A tryptophan, set just after a proline in a loop flanked by strands, marks the site on the Basidiomycota DUF427 domain-containing protein where this antibody Fv is modelled. All structures and binding outcomes here are computed, not measured.

Target sequence: MPSARASSNGTVIAESHDTIIVEGNHYFPPESVNKDVIRPSAKDTHTVCPWKGTASYDDIVMPGSVISDAAWYYPEPKAKATNIKNHLAFYKNKVQVQDL

Starting Fv: VH: QVQLQQSGPRLVRPSQTLSLTCAISGDSRSFTRHEWSWIRQSPSRGLEWLGRTYYFEEWENDYAVSVKSRITVNPDTSRNQFTLQLNSVTPEDTALYYCARWNYYPDAPPDERGYWGQGTLVTVSS VL: QSALTQPASVSGSPGQSITISCTGTSSDVGKLIAVSWYQQHPDKAPKVLLYEVSKRPSGVSSRFSGSKSGNTASLTISGLQAEDQADYHCSSYASKDLLVFGGGTKLTVL

The predicted pose of the binder on its target:
Amino acid sequence: MPSARASSNGTVIAESHDTIIVEGNHYFPPESVNKDVIRPSAKDTHTVCPWKGTASYDDIVMPGSVISDAAWYYPEPKAKATNIKNHLAFYKNKVQVQDL
Amino acid sequence: QVQLQQSGPRLVRPSQTLSLTCAISGDSRSFTRHEWSWIRQSPSRGLEWLGRTYYFEEWENDYAVSVKSRITVNPDTSRNQFTLQLNSVTPEDTALYYCARWNYYPDAPPDERGYWGQGTLVTVSS
Amino acid sequence: QSALTQPASVSGSPGQSITISCTGTSSDVGKLIAVSWYQQHPDKAPKVLLYEVSKRPSGVSSRFSGSKSGNTASLTISGLQAEDQADYHCSSYASKDLLVFGGGTKLTVL
């Protein structure tokens, strides 16, 4: 089972020993995510993947810091991506993602 | 630099099949890393997305509702091409046809939808 | 007609700013998913100006900016130049991740 931790400025954003790796990204179970620092994207950003579906985006909001569109997830994935439904993935240039 | 070069007939009779080919050059990377689309343009309808093909475990297609019953988009990876077939054409299918290549995943640089073929004007007429 | 509505034409003078709207007229396209804008000069293929509402590809001038509010996306061109005279198209995704284009807008630079 893949294990990872996502963090920024010393704050753990998500940690799980049960992530799913798709296209080189850890997808974190929603229950492993620190909801206190996650907010829906202020820009209402979405992207479309033909086999995964439409991604929604979250910002990471901490005291004195906002990381815009730092993470994405698929709330209504297509058939081949149902295993990552609502799992959160992070841009590695915005959030430190460490294999455990 | 990636270039998309279109070929195919410019005149097609009503009820026949319109067939166009889009050949890709300037990039030797795998076909399976991109989404391949056909778009057409006419004065009355403007730009109209027709459909795409993409690969994940196998080649898949998505087609616009307006043409879904008549359209096929096929990859030909051995010749670095993909094709459009539109069956049972009518004069309403007269348009300038474009092929296009796009990236589609969040964690990779998008190709910004800037890779289009030169366009092929196809007239459907007796 | 297209489910994305654009004005048929707009005009402006050199140096002015203009805005072109793109409105989703149904619940299917009104969410304005991954809006892109394209510039098309006569006899040329469309060229992408903006993607994901407001992102500019490399090589596109910062005079082009984008935004959305509600069911309307906007392309703003500041410092209007003669070469900006072209057709402008928007696109958005509808249900089942199918792409839809707006009807297009002809920009005339006077």

Numbering is sequential along each chain. Binder residues carry the prefix VH or VL, and all others belong to the target.

A change is made to the starting Fv: VH Asp107→Trp. The predicted outcome for binding is a decline. The CDR-H3 aspartate hydrogen-bonds to target Asn25 but lies near the like charge of Glu23. Tryptophan instead rests against Glu23, Asn25 and Trp72, and the added surface apparently does not compensate for placing a bulky ring in a partly polar spot.

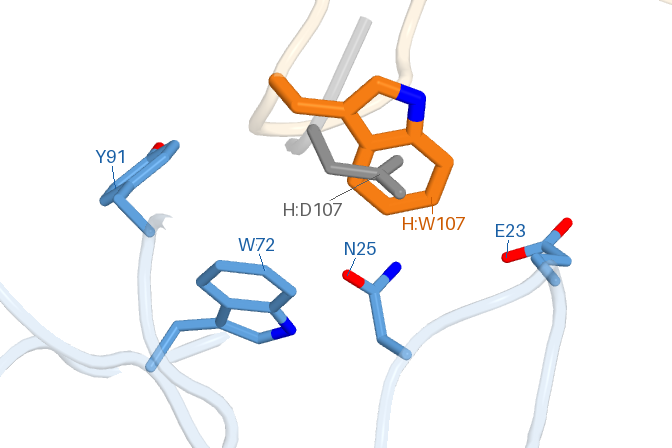
VH Asp107→Trp, with the old side chain in gray, the new one in orange and target Glu23, Asn25, Trp72 and Tyr91 in blue. Here and below, any dashes link polar atoms that lie close in one sampled model; the text goes by what most predictions agree on, which may be fewer bonds.

On the matter of VH Glu60→Asn, predicted binding is essentially unaffected. This CDR-H2 position loses its salt bridge to target Lys80, and the backbone of VH Phe56 loses its hydrogen bond to the same lysine. Both interactions seem dispensable, but the starting Fv remains the current lead.

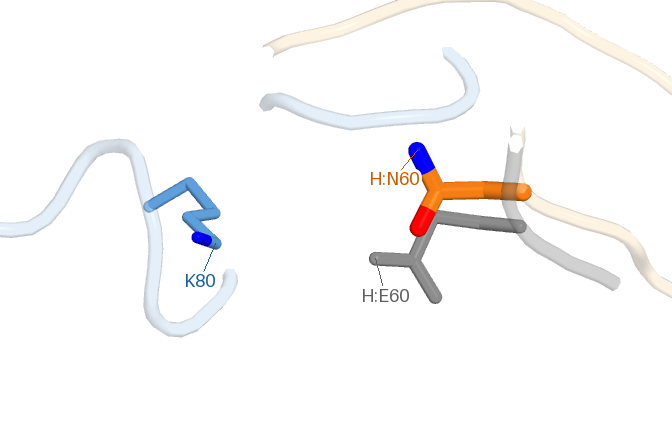
VH Glu60→Asn, shown with target Lys80.

Taken on its own, VH Glu57→Ser appears to disfavor binding in the model. Both side chains only graze target Lys80, so direct contacts do not explain the result. The CDR-H2 glutamate may supply longer-range attraction to the lysine.

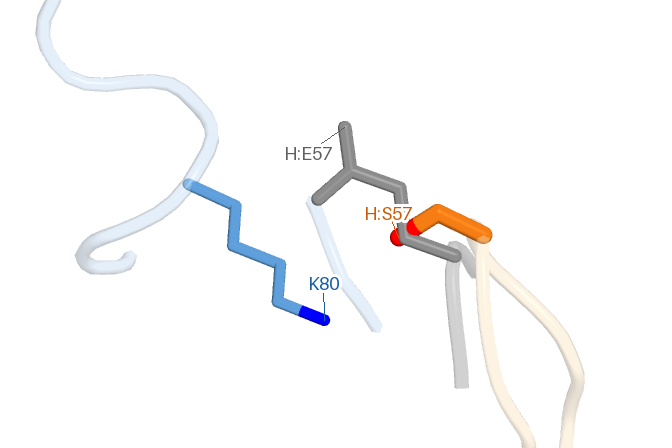
VH Glu57→Ser, shown with target Lys80.

The computed binding call for VH Arg52→Tyr is a loss. The CDR-H2 arginine lies against target Pro50, close to the positive charge of Lys78. Tyrosine keeps the proline contact and removes the apparent repulsion, so the contacts offer no clear reason for the decline.

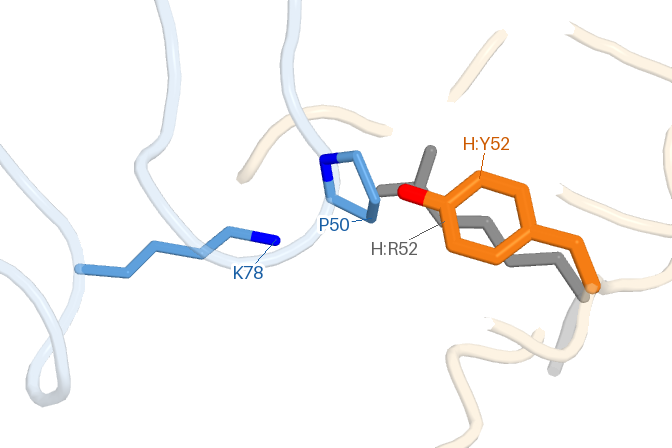
VH Arg52→Tyr, shown with target Pro50 and Lys78.

VH Arg52→Val lowers this binder's predicted affinity sharply. The short valine no longer holds target Pro50. Also lost are the salt bridge from VH Asp62 to Lys78, the hydrogen bond from VL Lys68 to the Asp44 backbone, and the contact of VL Asp97 with Val48. This spread suggests that the arginine's reach helps seat both chains.

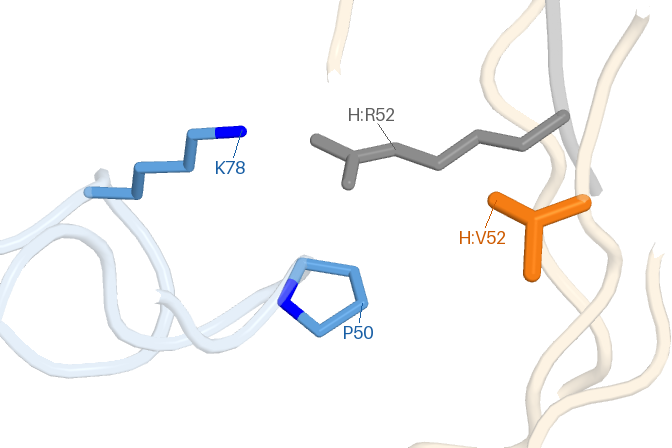
VH Arg52→Val, shown with target Pro50 and Lys78.

Against the current lead, VH Arg52→Tyr + VH Asp107→Ile likely loses on modelled binding. Tyrosine again meets target Pro50, now joined by VH Glu35, while isoleucine gives up the hydrogen bond to Asn25 and finds no stable partner. Removing two like-charge pairings in this way is not enough, and the isoleucine's own effect is not isolated.

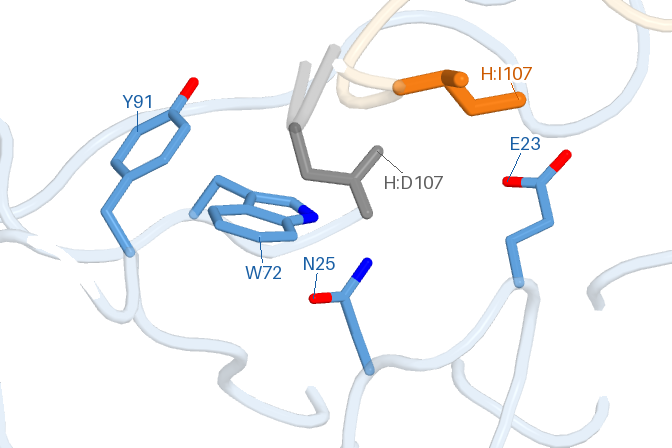
VH Asp107→Ile, shown with target Glu23, Asn25, Trp72 and Tyr91.

The next change is VH Tyr54→Leu, and the expected outcome for binding is a decline. Leucine preserves this CDR-H2 position's contacts with target Pro50 and Trp51 but cannot hydrogen-bond to the Pro50 backbone. The cost may reflect that bond or the loss of a flat ring, a shape well suited to proline and tryptophan. A new contact between VH Glu60 and Lys80 does not offset it.

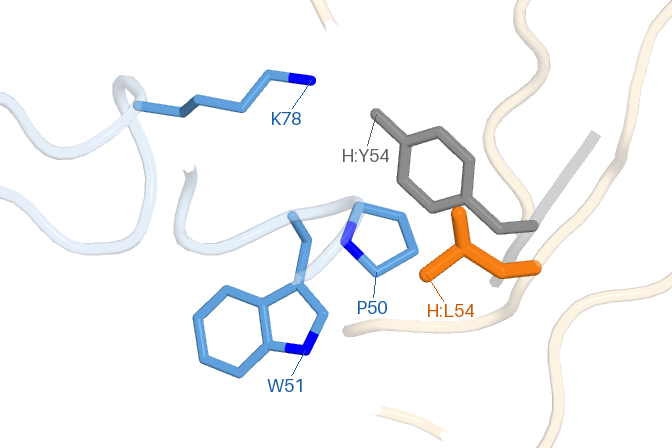
VH Tyr54→Leu, shown with target Pro50, Trp51 and Lys78.

With VH Glu60→Tyr, computed binding is about the same, and the change is not kept. Tyrosine replaces the salt bridge to target Lys80 with a hydrogen bond and side-chain packing. Meanwhile, the VH Phe56 backbone bond to Lys80 and the VH Asp62 salt bridge to Lys78 disappear, so gains and losses may cancel.

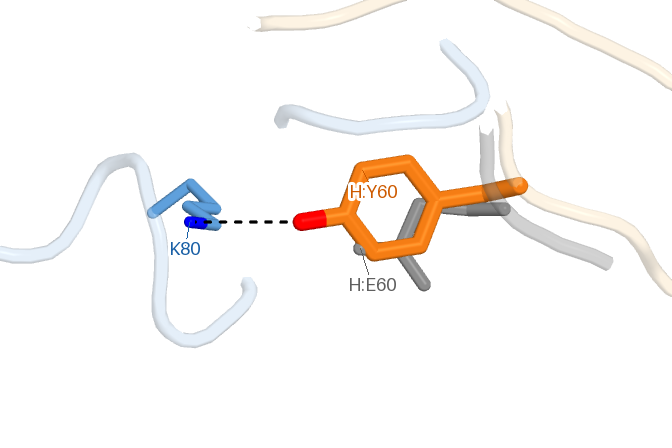
VH Glu60→Tyr, shown with target Lys80.

Taken together, VH Tyr54→Leu + VH Tyr104→Pro appear to disfavor predicted binding strongly. Leucine again lacks the bond to the target Pro50 backbone, and the new CDR-H3 proline touches only Pro50, where tyrosine also covered Cys49. Fresh contacts from VH Tyr105 to Glu23 and VL Ile33 to Thr54 do not rescue the variant. The drop exceeds that for leucine alone, suggesting an added cost from the proline, perhaps through lost surface or altered loop shape.

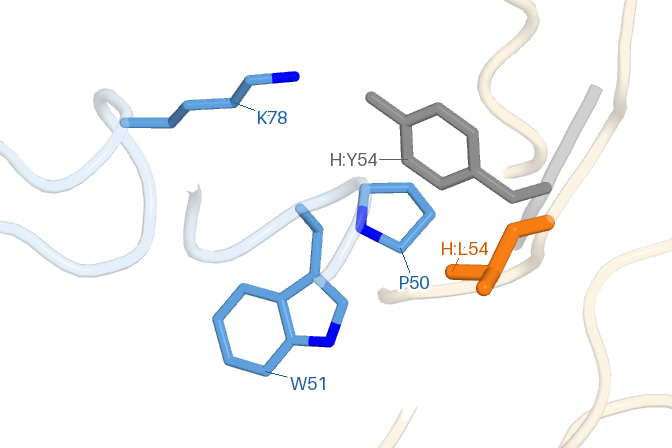
VH Tyr54→Leu in the paired variant, shown with target Pro50, Trp51 and Lys78.

The predicted binding call for VH Thr32→Ser + VH Glu60→Asp is a gain, and this variant becomes the current lead. VH position 32, in CDR-H1, has no persistent target contact with either side chain, and the shorter aspartate gives up the salt bridge to target Lys80. In this lead, VH Glu58 pairs with Lys80 and VH Tyr104 reaches Trp51. The benefit may therefore be indirect, and neither change can be credited alone.

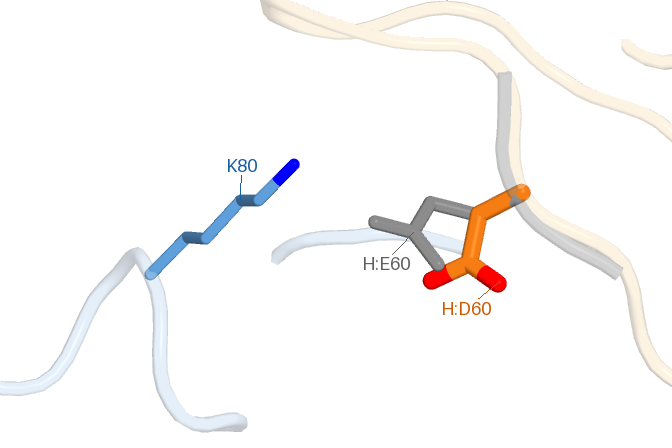
VH Glu60→Asp, shown with target Lys80.

Applied to this new lead, VH Arg52→Tyr again lowers predicted affinity. The target Pro50 contact persists, VH Glu35 joins it, and VH Asp60 gains a salt bridge to Lys80. However, Lys80 loses its bonds to VH Phe56 and VH Glu58, and VH Tyr104 leaves Trp51. Arginine may be better at keeping its neighbors in position.

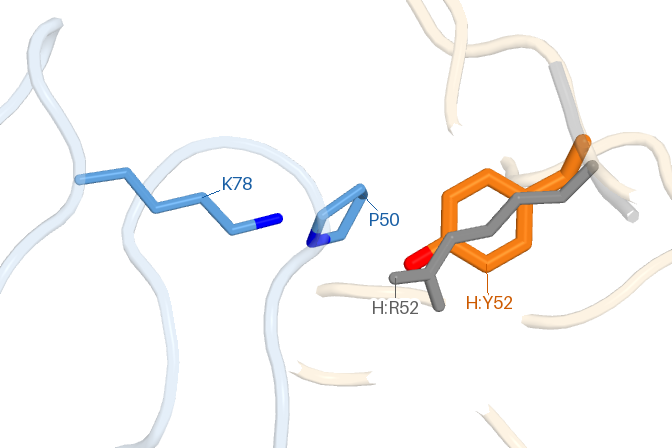
VH Arg52→Tyr made on the current lead, shown with target Pro50 and Lys78.

Against the current lead, VH Pro109→Leu + VL Tyr93→Phe likely loses on computed binding. Neither residue at VH position 109 engages the target steadily, and the CDR-L3 phenylalanine retains the contact with target Val48. Elsewhere, VH Tyr104 parts from Trp51. A less rigid CDR-H3 could be responsible, but the missing tyrosine hydroxyl cannot be excluded.

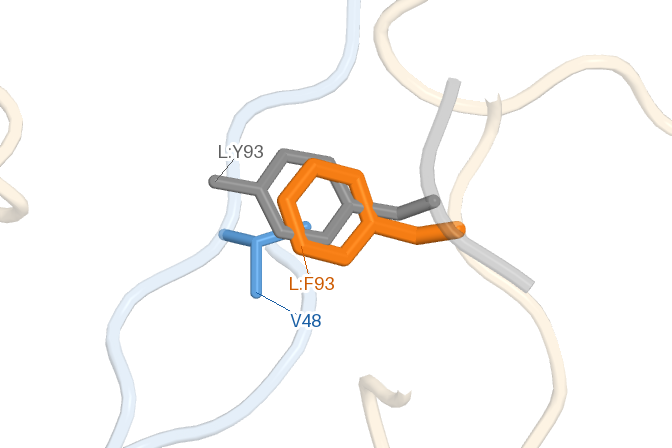
VL Tyr93→Phe, shown with target Val48.

A change is made in CDR-H3: VH Tyr105→Met. The modelled outcome for binding is an improvement, and the change is carried forward. Tyrosine lies against target Thr47, whereas the flexible methionine lies along Glu23. VH Asp107 now contacts Tyr91 and is no longer close to the charge of Glu23. A better local fit plausibly outweighs losing the VH Asp62 salt bridge to Lys78 and the VL Asp97 contact with Gly53.

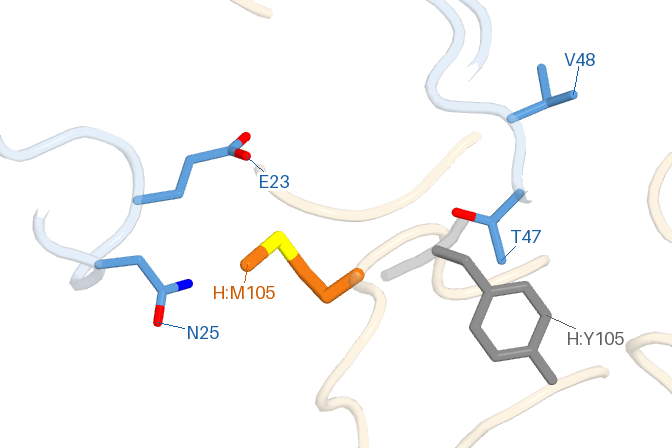
VH Tyr105→Met, shown with target Glu23, Asn25, Thr47 and Val48.

On the matter of VH Glu57→Asp, predicted binding is essentially unaffected, and the current lead stands. The glancing contact with target Lys80 disappears, but the negative charge remains. Given the earlier decline with serine, charge may matter more here than contact.

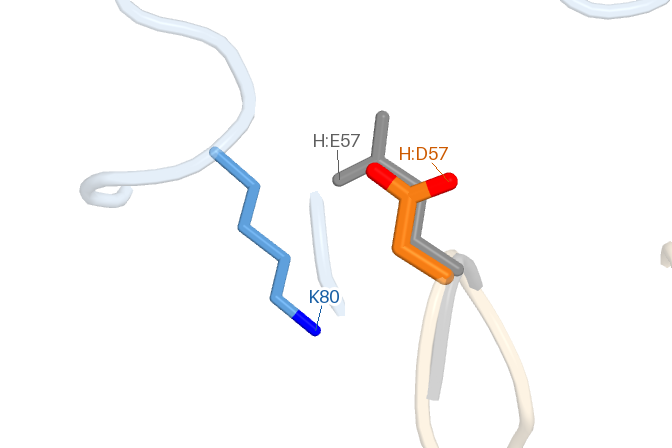
VH Glu57→Asp, shown with target Lys80.

Taken together, VH Arg33→Ser + VL Tyr93→Arg appear to disfavor binding severely in the model. In the current lead, the CDR-H1 arginine lies against target Glu23 and hydrogen-bonds to its backbone, whereas serine scarcely reaches it. The new VL arginine still contacts Val48, but VL Asp97 loses its hydrogen bond to Thr54. Either change, or both, could account for the drop.

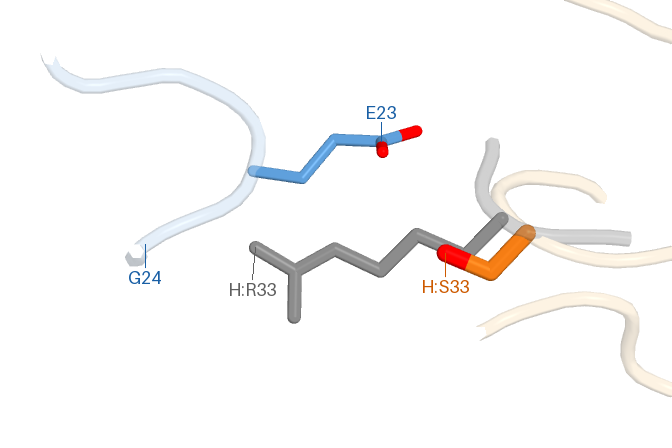
VH Arg33→Ser, shown with target Glu23 and Gly24.

The best design overall carries VH Thr32→Ser + VH Glu60→Asp + VH Tyr105→Met. Its predicted binding is far better than that of the starting Fv, and its interface is modelled with confidence.

Final Fv: VH: QVQLQQSGPRLVRPSQTLSLTCAISGDSRSFSRHEWSWIRQSPSRGLEWLGRTYYFEEWDNDYAVSVKSRITVNPDTSRNQFTLQLNSVTPEDTALYYCARWNYMPDAPPDERGYWGQGTLVTVSS VL: QSALTQPASVSGSPGQSITISCTGTSSDVGKLIAVSWYQQHPDKAPKVLLYEVSKRPSGVSSRFSGSKSGNTASLTISGLQAEDQADYHCSSYASKDLLVFGGGTKLTVL

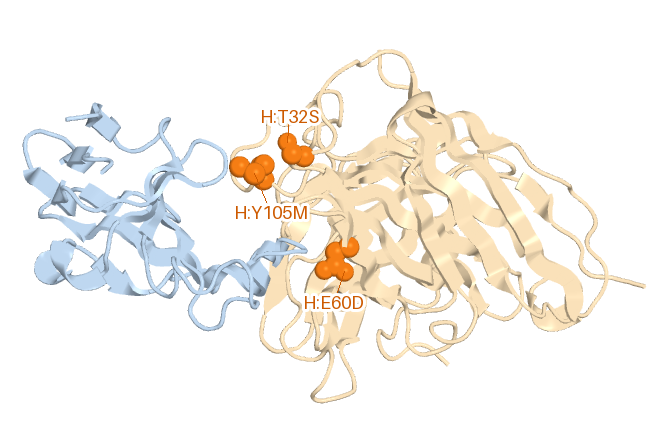
The final complex, with the target in pale blue, the binder in pale orange and the side chains that differ from the start as orange spheres.

The predictions favor a binder that surrounds target Pro50 and Trp51 with a long arginine at VH 52 and aromatic rings at VH 54, 56 and 104. Target Glu23 is met by hydrogen bonds from VH Arg33 and VH Tyr104 and by the flexible VH Met105, while VH Pro106 covers Trp72 and Tyr91. Acidic side chains suit the target's lysines, with VH Glu58 pairing with Lys80, VL Asp97 pairing with Lys78, and either acid serving at VH 57. A salt bridge from VH 60 appears optional. VL Ile33, VL Glu52 and VL Tyr93 complete the interface along His46, Thr47 and Val48.

The predictions disfavor valine or tyrosine at VH 52, replacing the rings around Pro50 with aliphatic side chains, serine at VH 57 and tryptophan at VH 107. They also argue against replacing a charged residue merely because a like charge lies nearby.